# Fitting a nanobody to phospholipase A2

The surface this nanobody covers on phospholipase A2 from Pteropodinae consists of a loop and its neighbouring helices. It presents exposed backbone, polar and charged side chains, and nonpolar rings.

Target sequence: MKGLLILAWFLACGVHTVPGSLLNLMWMIEEVTGKNALINYAFYGCYCGWGGHGTPKDATDWCCWEHDRCYGRMEDNGCKYWTIYKHRVTRGLVTCERGSRCQMGLCNCDRKLVYCLKKNLRSYNNRYRHFPSFCCT

Starting nanobody: QVQLQESGGGLVQAGGSLRLSCAVSGITISIYNMYWYRQAPGKQRELVAIIFSDGNIKYADSAKGRFTISRDNTKNTVYLQMDNLKPEDTAVYYCNANRDPYSYWGQGTQVTVSS

Modelled complex:
């Protein structure tokens, strides 16, 4: 339901393409952390949502730093970041369903991210939720 | 005036160990995020290890299992214990203290690992 509403917002605003891996990630983040991905993580710190520069600001921002590197390794191996994969969440545990090497690899990058985000919810800081990139030094 | 002074670098054979120190004056490290970076010749500066102000510790993949970051708030000093050193660990190692909007860098200490 929520991913469909997010997609409808993009289409209503004239955005005709949405990367498939973004939809996978948005759903996985919400399922594991209980937080809406766009509100809470799309502009967090220096590395969440933007792929950035500077020092990671806290443990949540570190999670995104590692995720950016994980996606970088996948791209170096010929995998497209918009590859759609399937996953299942049971009691906070993510299972990546069988697929191509690229699907499994991207799902694993996202799985590691959401476990890291959940582990660090206690230190999530609203100060960083809409952090301007020019402050990343 | 804030100063970060790295020390403990030098020449060591592969498989050896070094302990880097970053002595800090002018700020209290307990409320800062403390970072170790390194830069090898011809390469971009890379993150090695972090100790966040809340005590959370993170390591880059290149450092995991071999390097240990720690701090001593009474000495206002951060350490990087480097074990099982490899030639690819050869770099200038930098200490950084960050507490937005403040960021301070040391001058660096050279680590050279011979085969």
């Amino acid at each position: 339901m929520k991913g469909l509403l997010i997609l409808a917002w993009f289409l209503a605003c004239g955005v005709h393409t949405v990367p498939g891996s973004l939809l996978n990630l948005m759903w996985m983040i919400e399922e594991v952390t209980g937080k809406n991905a766009l509100i809470n993580y799309a502009f967090y710190g220096c590395y969440c949502g933007w792929g950035g520069h500077g020092t990671p600001k806290d443990a949540t921002d570190w999670c995104c730093w590692e995720h950016d590197r994980c996606y970088g390794r996948m791209e170096d191996n010929g995998c497209k970041y918009w590859t759609i994969y399937k996953h299942r969440v049971t009691r906070g545990l993510v299972t990546c369903e069988r697929g191509s090497r690229c699907q499994m690899g991207l799902c694993n990058c996202d799985r590691k991210l959401v476990y890291c985000l959940k582990k660090n919810l206690r230190s999530y800081n609203n100060r960083y939720r809409h952090f301007p990139s020019f402050c990343c030094t | 005036q804030v100063q970060l002074q790295e020390s403990g670098g030098g020449l060591v054979q592969a498989g050896g160990s070094l302990r880097l120190s970053c002595a800090v004056s002018g700020i209290t490290i307990s409320i800062y995020n403390m970072y170790w970076y390194r830069q090898a010749p011809g390469k971009q500066r890379e993150l090695v290890a972090i100790i966040f102000s809340d005590g959370n510790i993170k390591y880059a993949d290149s450092a995991k299992g071999r390097f240990t970051i720690s701090r001593d708030n009474t000495k206002n000093t951060v350490y990087l214990q480097m074990d099982n050193l490899k030639p690819e660990d050869t770099a200038v190692y930098y200490c950084n203290a960050n507490r937005d909007p403040y960021s301070y860098w040391g001058q660096g200490t050279q680590v050279t690992v011979s085969s």

Every structure and every verdict on binding here comes from prediction, not measurement. Residues are numbered sequentially along each chain, without an antibody numbering scheme.

At the start, binder Asn33, Tyr35 and Tyr37 meet the target loop from Thr55 to Lys57, and binder Asp100 forms a salt bridge with that lysine. Binder Leu47 and the CDR2 region cover the adjoining surface around target Trp62. Each design is made from the best so far, the incumbent, and compared with it.

## Design 1: N56A

In this model, N56A appears to leave the binder worse at binding the target. Asn56 in CDR2 hydrogen bonds to target Asn120, whereas alanine has no polar side-chain group and finds no lasting contact. The missing bond probably explains the decline, and the starting design remains the incumbent.

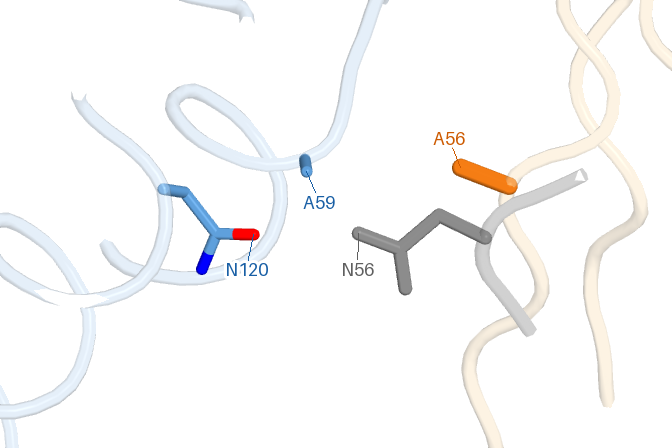
N56A is shown with the old side chain in gray, the new one in orange, and target Ala59 and Asn120 in blue. Here and below, any dashes link polar atoms that lie close in one sampled model; the text counts only contacts that most of the models share.

## Design 2: K58V

Should the binder carry K58V, its affinity is predicted to fall sharply. Lys58 in CDR2 lies against target Ala59 and Trp62, and with valine the model cannot place the binder reliably. A short, branched side chain may be a poor replacement for lysine's reach and charged tip. Lysine stays.

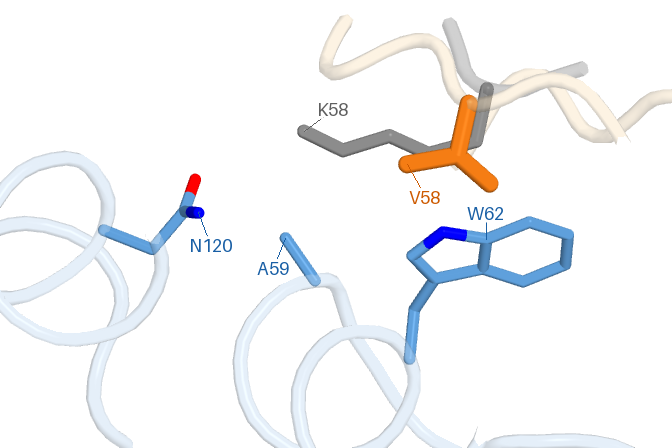
K58V is shown beside target Ala59, Trp62 and Asn120.

## Design 3: I50L

In the presence of I50L, predicted binding appears diminished. Ile50 in CDR2 touches target Pro56 and Trp62, but leucine keeps only the tryptophan contact, and binder Asn56 loses its bond to target Asn120. The side chains are isomers, so the position of the branch seems to matter. Isoleucine is retained.

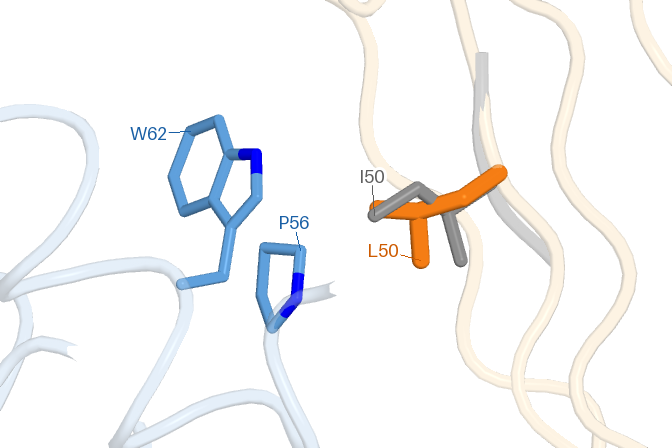
I50L is shown with target Pro56 and Trp62.

## Design 4: K58L/D100F

From what the model says, K58L/D100F likely diminishes binding greatly. The pair replaces the lysine resting on target Ala59 and Trp62 and the CDR3 aspartate paired with target Lys57. No dependable complex emerges, so the loss cannot be divided between the substitutions. Neither is kept.

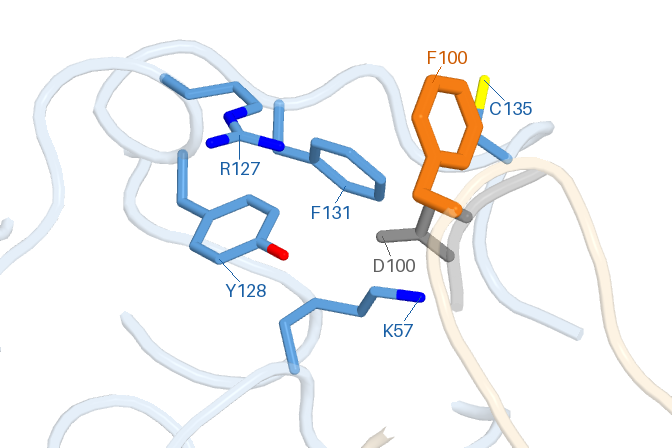
D100F is shown with target Lys57, Arg127, Tyr128, Phe131 and Cys135.

## Design 5: F52M/N56K

In this model, F52M/N56K appears to make the nanobody a far poorer binder. In the incumbent's CDR2, Phe52 spreads over target Lys57, Asp58 and Ala59, while Asn56 bonds to target Asn120. Losing either the ring or the amide could be responsible, but the variant's placement is too uncertain to interpret. The incumbent stands.

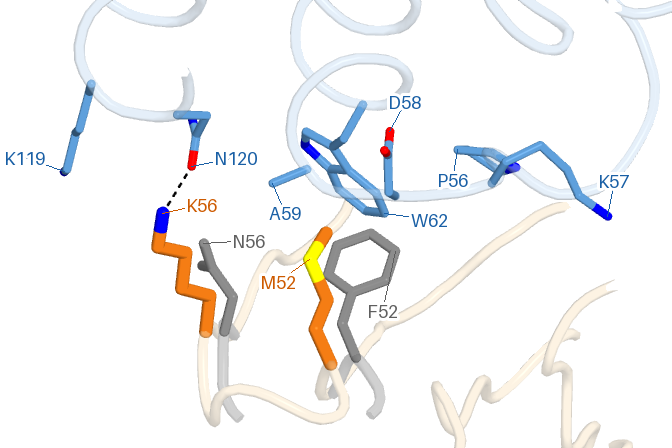
F52M/N56K is shown with target Pro56 through Ala59, Trp62, Lys119 and Asn120.

## Design 6: Y59F

Should the binder carry Y59F, its affinity is expected to hold about steady. Tyr59 in CDR2 only grazes target Trp62 and Glu66, as does phenylalanine. The hydroxyl seems to contribute little, and the incumbent is unchanged.

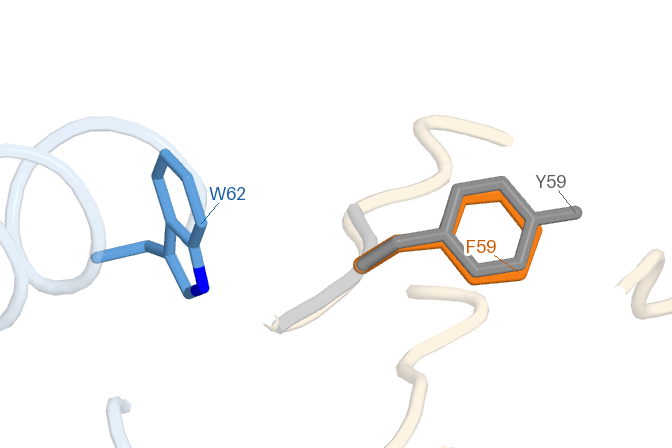
Y59F is shown beside target Trp62.

## Design 7: N56Q

With N56Q present, modelled binding appears enhanced. Glutamine carries the same amide one methylene farther out, and its hydrogen bond goes to target Ser123 instead of Asn120. Binder Asp100 also gains contact with target Phe131. The extra reach may let the nanobody settle more comfortably, and this design becomes the incumbent.

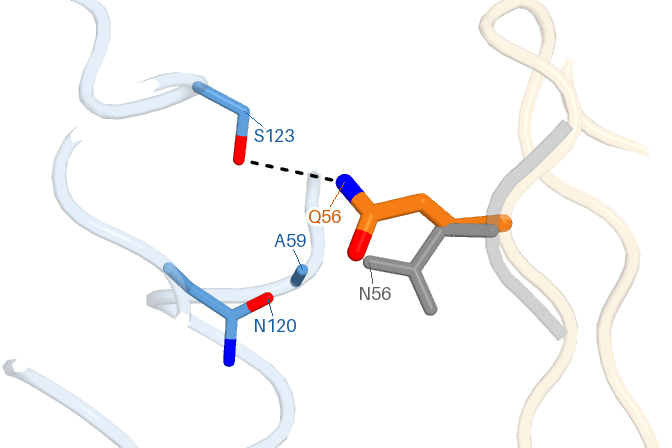
N56Q is shown with target Ala59, Asn120 and Ser123.

## Design 8: D54T/Q56F

The model suggests that D54T/Q56F greatly weakens binding. In CDR2, Asp54 merely brushes target Ser123, whereas Gln56 hydrogen bonds to it. Phenylalanine cannot supply that bond, but with no trustworthy complex and both positions changed, this design alone cannot identify the cause. Both substitutions are dropped.

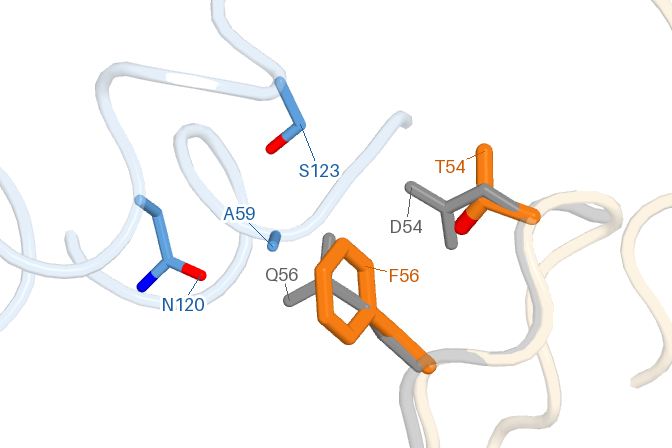
D54T/Q56F is shown near target Ala59, Asn120 and Ser123.

## Design 9: D100W

In this model, D100W appears to leave the binder much worse at binding. Binder Asp100 contacts target Lys57 and Phe131 and pairs with the lysine's positive charge. With tryptophan, no convincing arrangement is found, perhaps because the salt bridge is lost or the large ring does not fit. Aspartate stays.

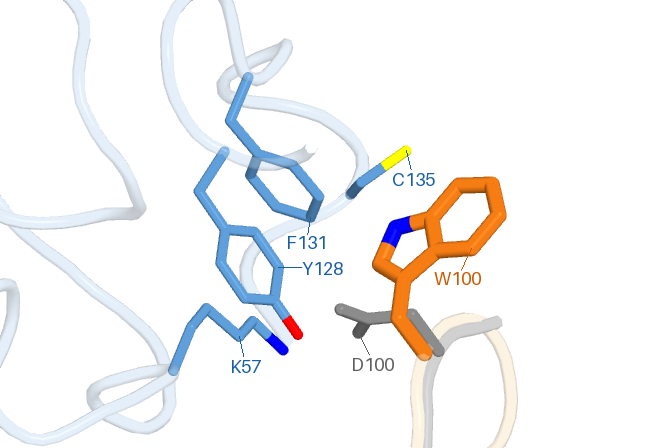
The D100W variant is laid onto the earlier design's pose, with target Lys57, Tyr128, Phe131 and Cys135.

## Design 10: Q56F

Should the binder carry Q56F alone, its computed affinity falls steeply. A bulky nonpolar ring replaces the amide that bonds to target Ser123, and the binder's position again becomes uncertain. Q56F is therefore sufficient for a loss like that of design 8, although the effect of D54T remains unknown. Glutamine is retained.

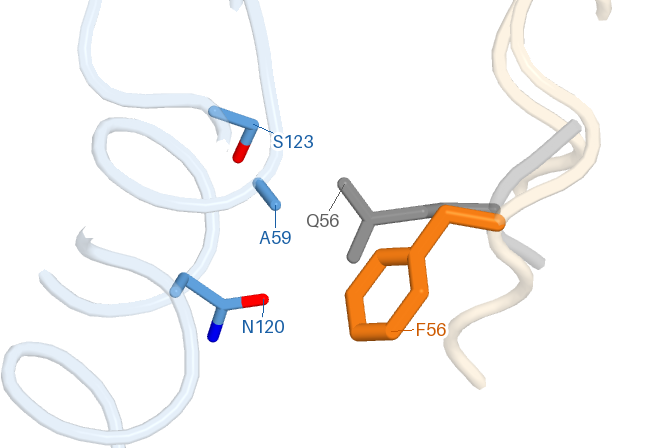
Q56F is shown with target Ala59, Asn120 and Ser123.

## Design 11: Y35T/K58R

In the presence of Y35T/K58R, predicted binding appears stronger. Binder Lys58 lies on target Ala59 and Trp62, near the like charge of target Lys119. Arginine keeps the Trp62 contact and hydrogen bonds to target Asn120, plausibly helped by its long reach. In CDR1, Thr35 still touches target Thr55 but lacks tyrosine's bond to the backbone of target Pro56.

The neighbours adjust as well. Binder Tyr37 trades packing for a hydrogen bond with target Thr55, binder Phe52 reaches target Trp62, and binder Asn98 bonds to target Thr137, while binder Ile50 leaves target Pro56. Neither substitution can be credited separately, and both join N56Q in the new incumbent.

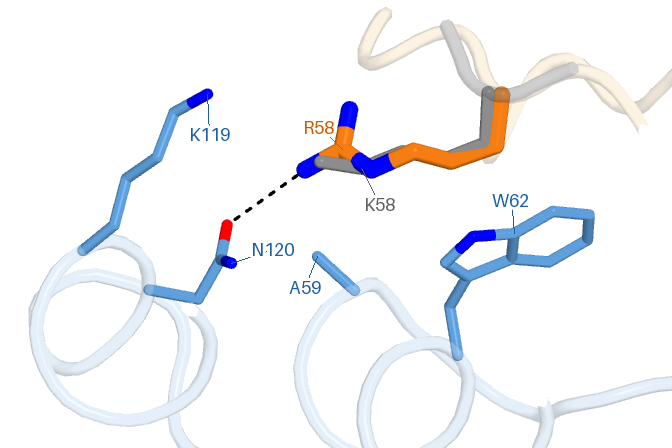
K58R is shown with target Ala59, Trp62, Lys119 and Asn120.

## Design 12: F52I

According to the model, F52I likely diminishes binding severely. Binder Phe52 now spans target Lys57, Asp58, Ala59 and Trp62, and the isoleucine variant has no well-defined placement. Hydrophobicity alone seems insufficient on a patch that may need a broad, flat ring. Phenylalanine stays.

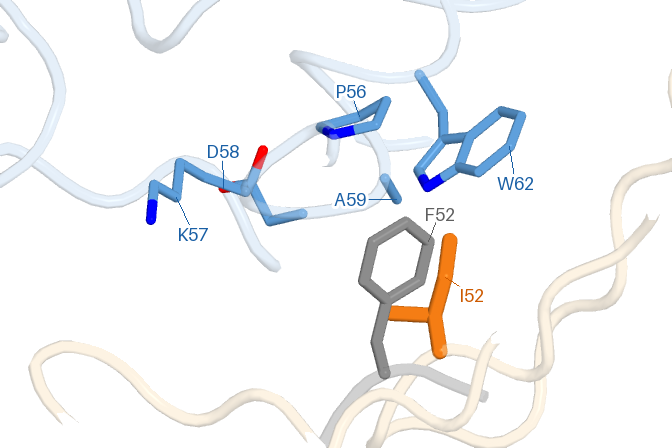
F52I is shown against target Pro56 through Ala59 and Trp62.

## Design 13: Q56H/R58F

In this model, Q56H/R58F appears to leave binding far weaker. Binder His56 rests on target Ala59, binder Phe58 on target Ala59 and Trp62, and binder Phe52 gains contact with target Pro56. However, the hydrogen bonds to target Ser123 and Asn120 disappear. The new packing apparently cannot compensate, and the pair is discarded.

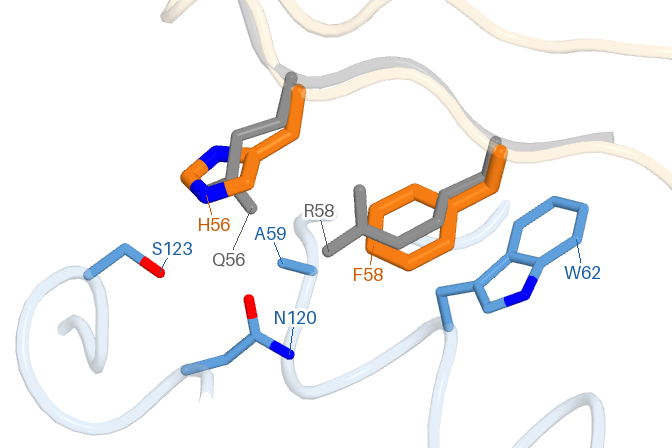
Q56H/R58F is shown with target Ala59, Trp62, Asn120 and Ser123.

## Design 14: Y59N

Should the binder carry Y59N, its predicted affinity stays much the same. Asparagine, like tyrosine, only skims target Trp62 and Glu66. Together with Y59F, this suggests that neither the ring nor its hydroxyl does much at the interface. The incumbent keeps tyrosine.

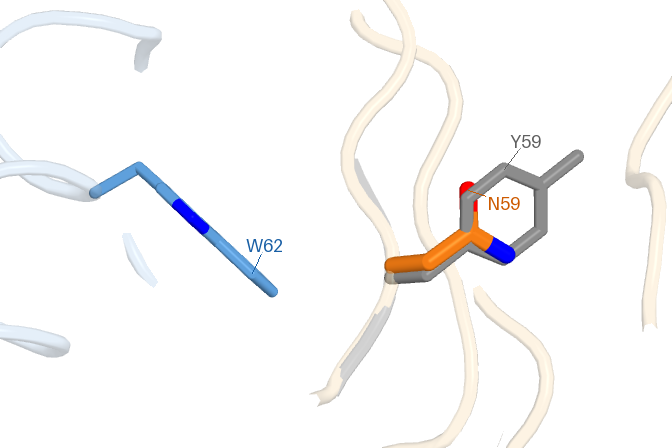
Y59N is shown beside target Trp62.

## Design 15: N96H

With N96H present, computed binding appears enhanced. Asn96 in CDR3 scarcely reaches target Thr55, whereas the larger histidine hydrogen bonds to it. This gain seems to outweigh the loss of the bond between binder Asn98 and target Thr137. The design becomes the incumbent.

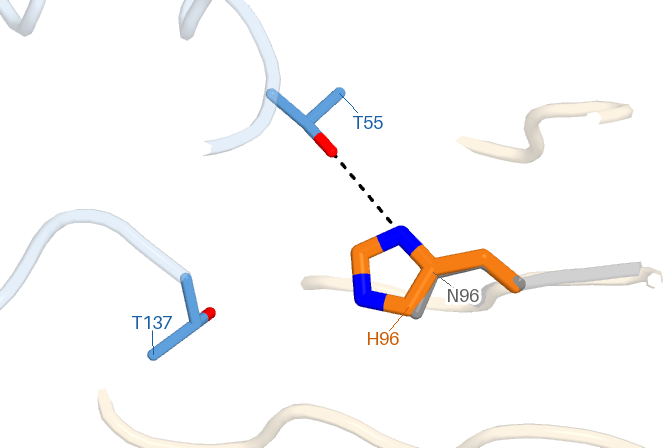
N96H is shown with target Thr55 and Thr137.

## Design 16: R58L

From what the model says, R58L likely causes a large drop in binding. Leucine touches target Ala59 and Trp62 but cannot reproduce arginine's bond to target Asn120, and binder Phe52 loses contact with target Trp62. Since the earlier lysine also outperforms a nonpolar replacement, length and a positively charged tip probably matter beyond that particular bond. Arginine stays.

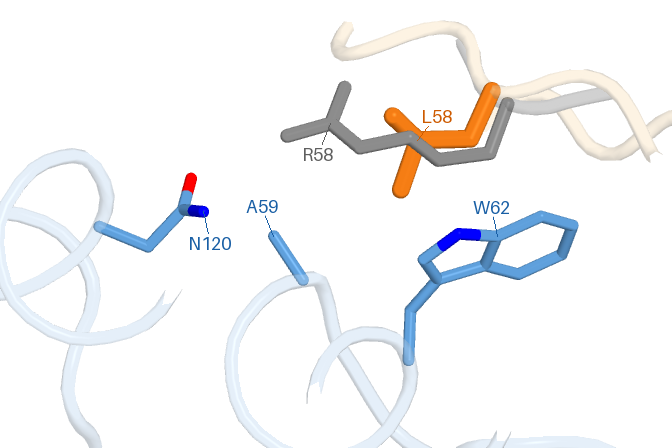
R58L is shown with target Ala59, Trp62 and Asn120.

## The resulting nanobody: Y35T/N56Q/K58R/N96H

Design 15 is the best overall. It is predicted to bind far better than the starting nanobody, and its interface is modelled with confidence.

Final sequence: QVQLQESGGGLVQAGGSLRLSCAVSGITISIYNMTWYRQAPGKQRELVAIIFSDGQIRYADSAKGRFTISRDNTKNTVYLQMDNLKPEDTAVYYCHANRDPYSYWGQGTQVTVSS

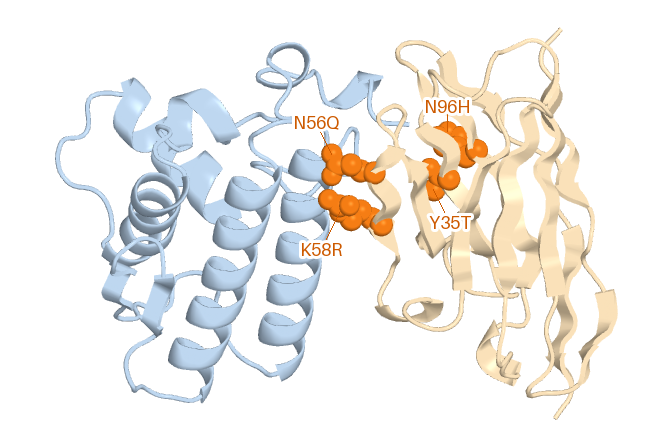
The whole final complex is shown with the target in pale blue, the binder in pale orange, and the side chains that differ from the start as orange spheres.

## What this target wants from a binder

The predictions favor polar partners for the target loop. Binder Tyr37 and His96 hydrogen bond to target Thr55, with binder Thr35 packed alongside. Target Lys57 makes hydrogen bonds with binder Asn33 and Asn98 and a salt bridge with the acidic binder Asp100. Elsewhere in CDR3, Ser103 bonds to target Thr137.

Around target Trp62, they favor well-fitted nonpolar side chains: the binder's Leu47, β-branched Ile50 and aromatic Phe52. Next to these, they prefer long hydrogen-bonding residues, with glutamine at binder position 56 reaching target Ser123 and arginine at 58 reaching target Asn120, although arginine's advantage over lysine is seen only together with Y35T.

Binder position 59 tolerates both replacements tried. The predictions argue against leucine at binder position 50, removing the ring at 52, placing nonpolar side chains at 56 or 58, and exchanging the acid at 100 for a bulky aromatic residue.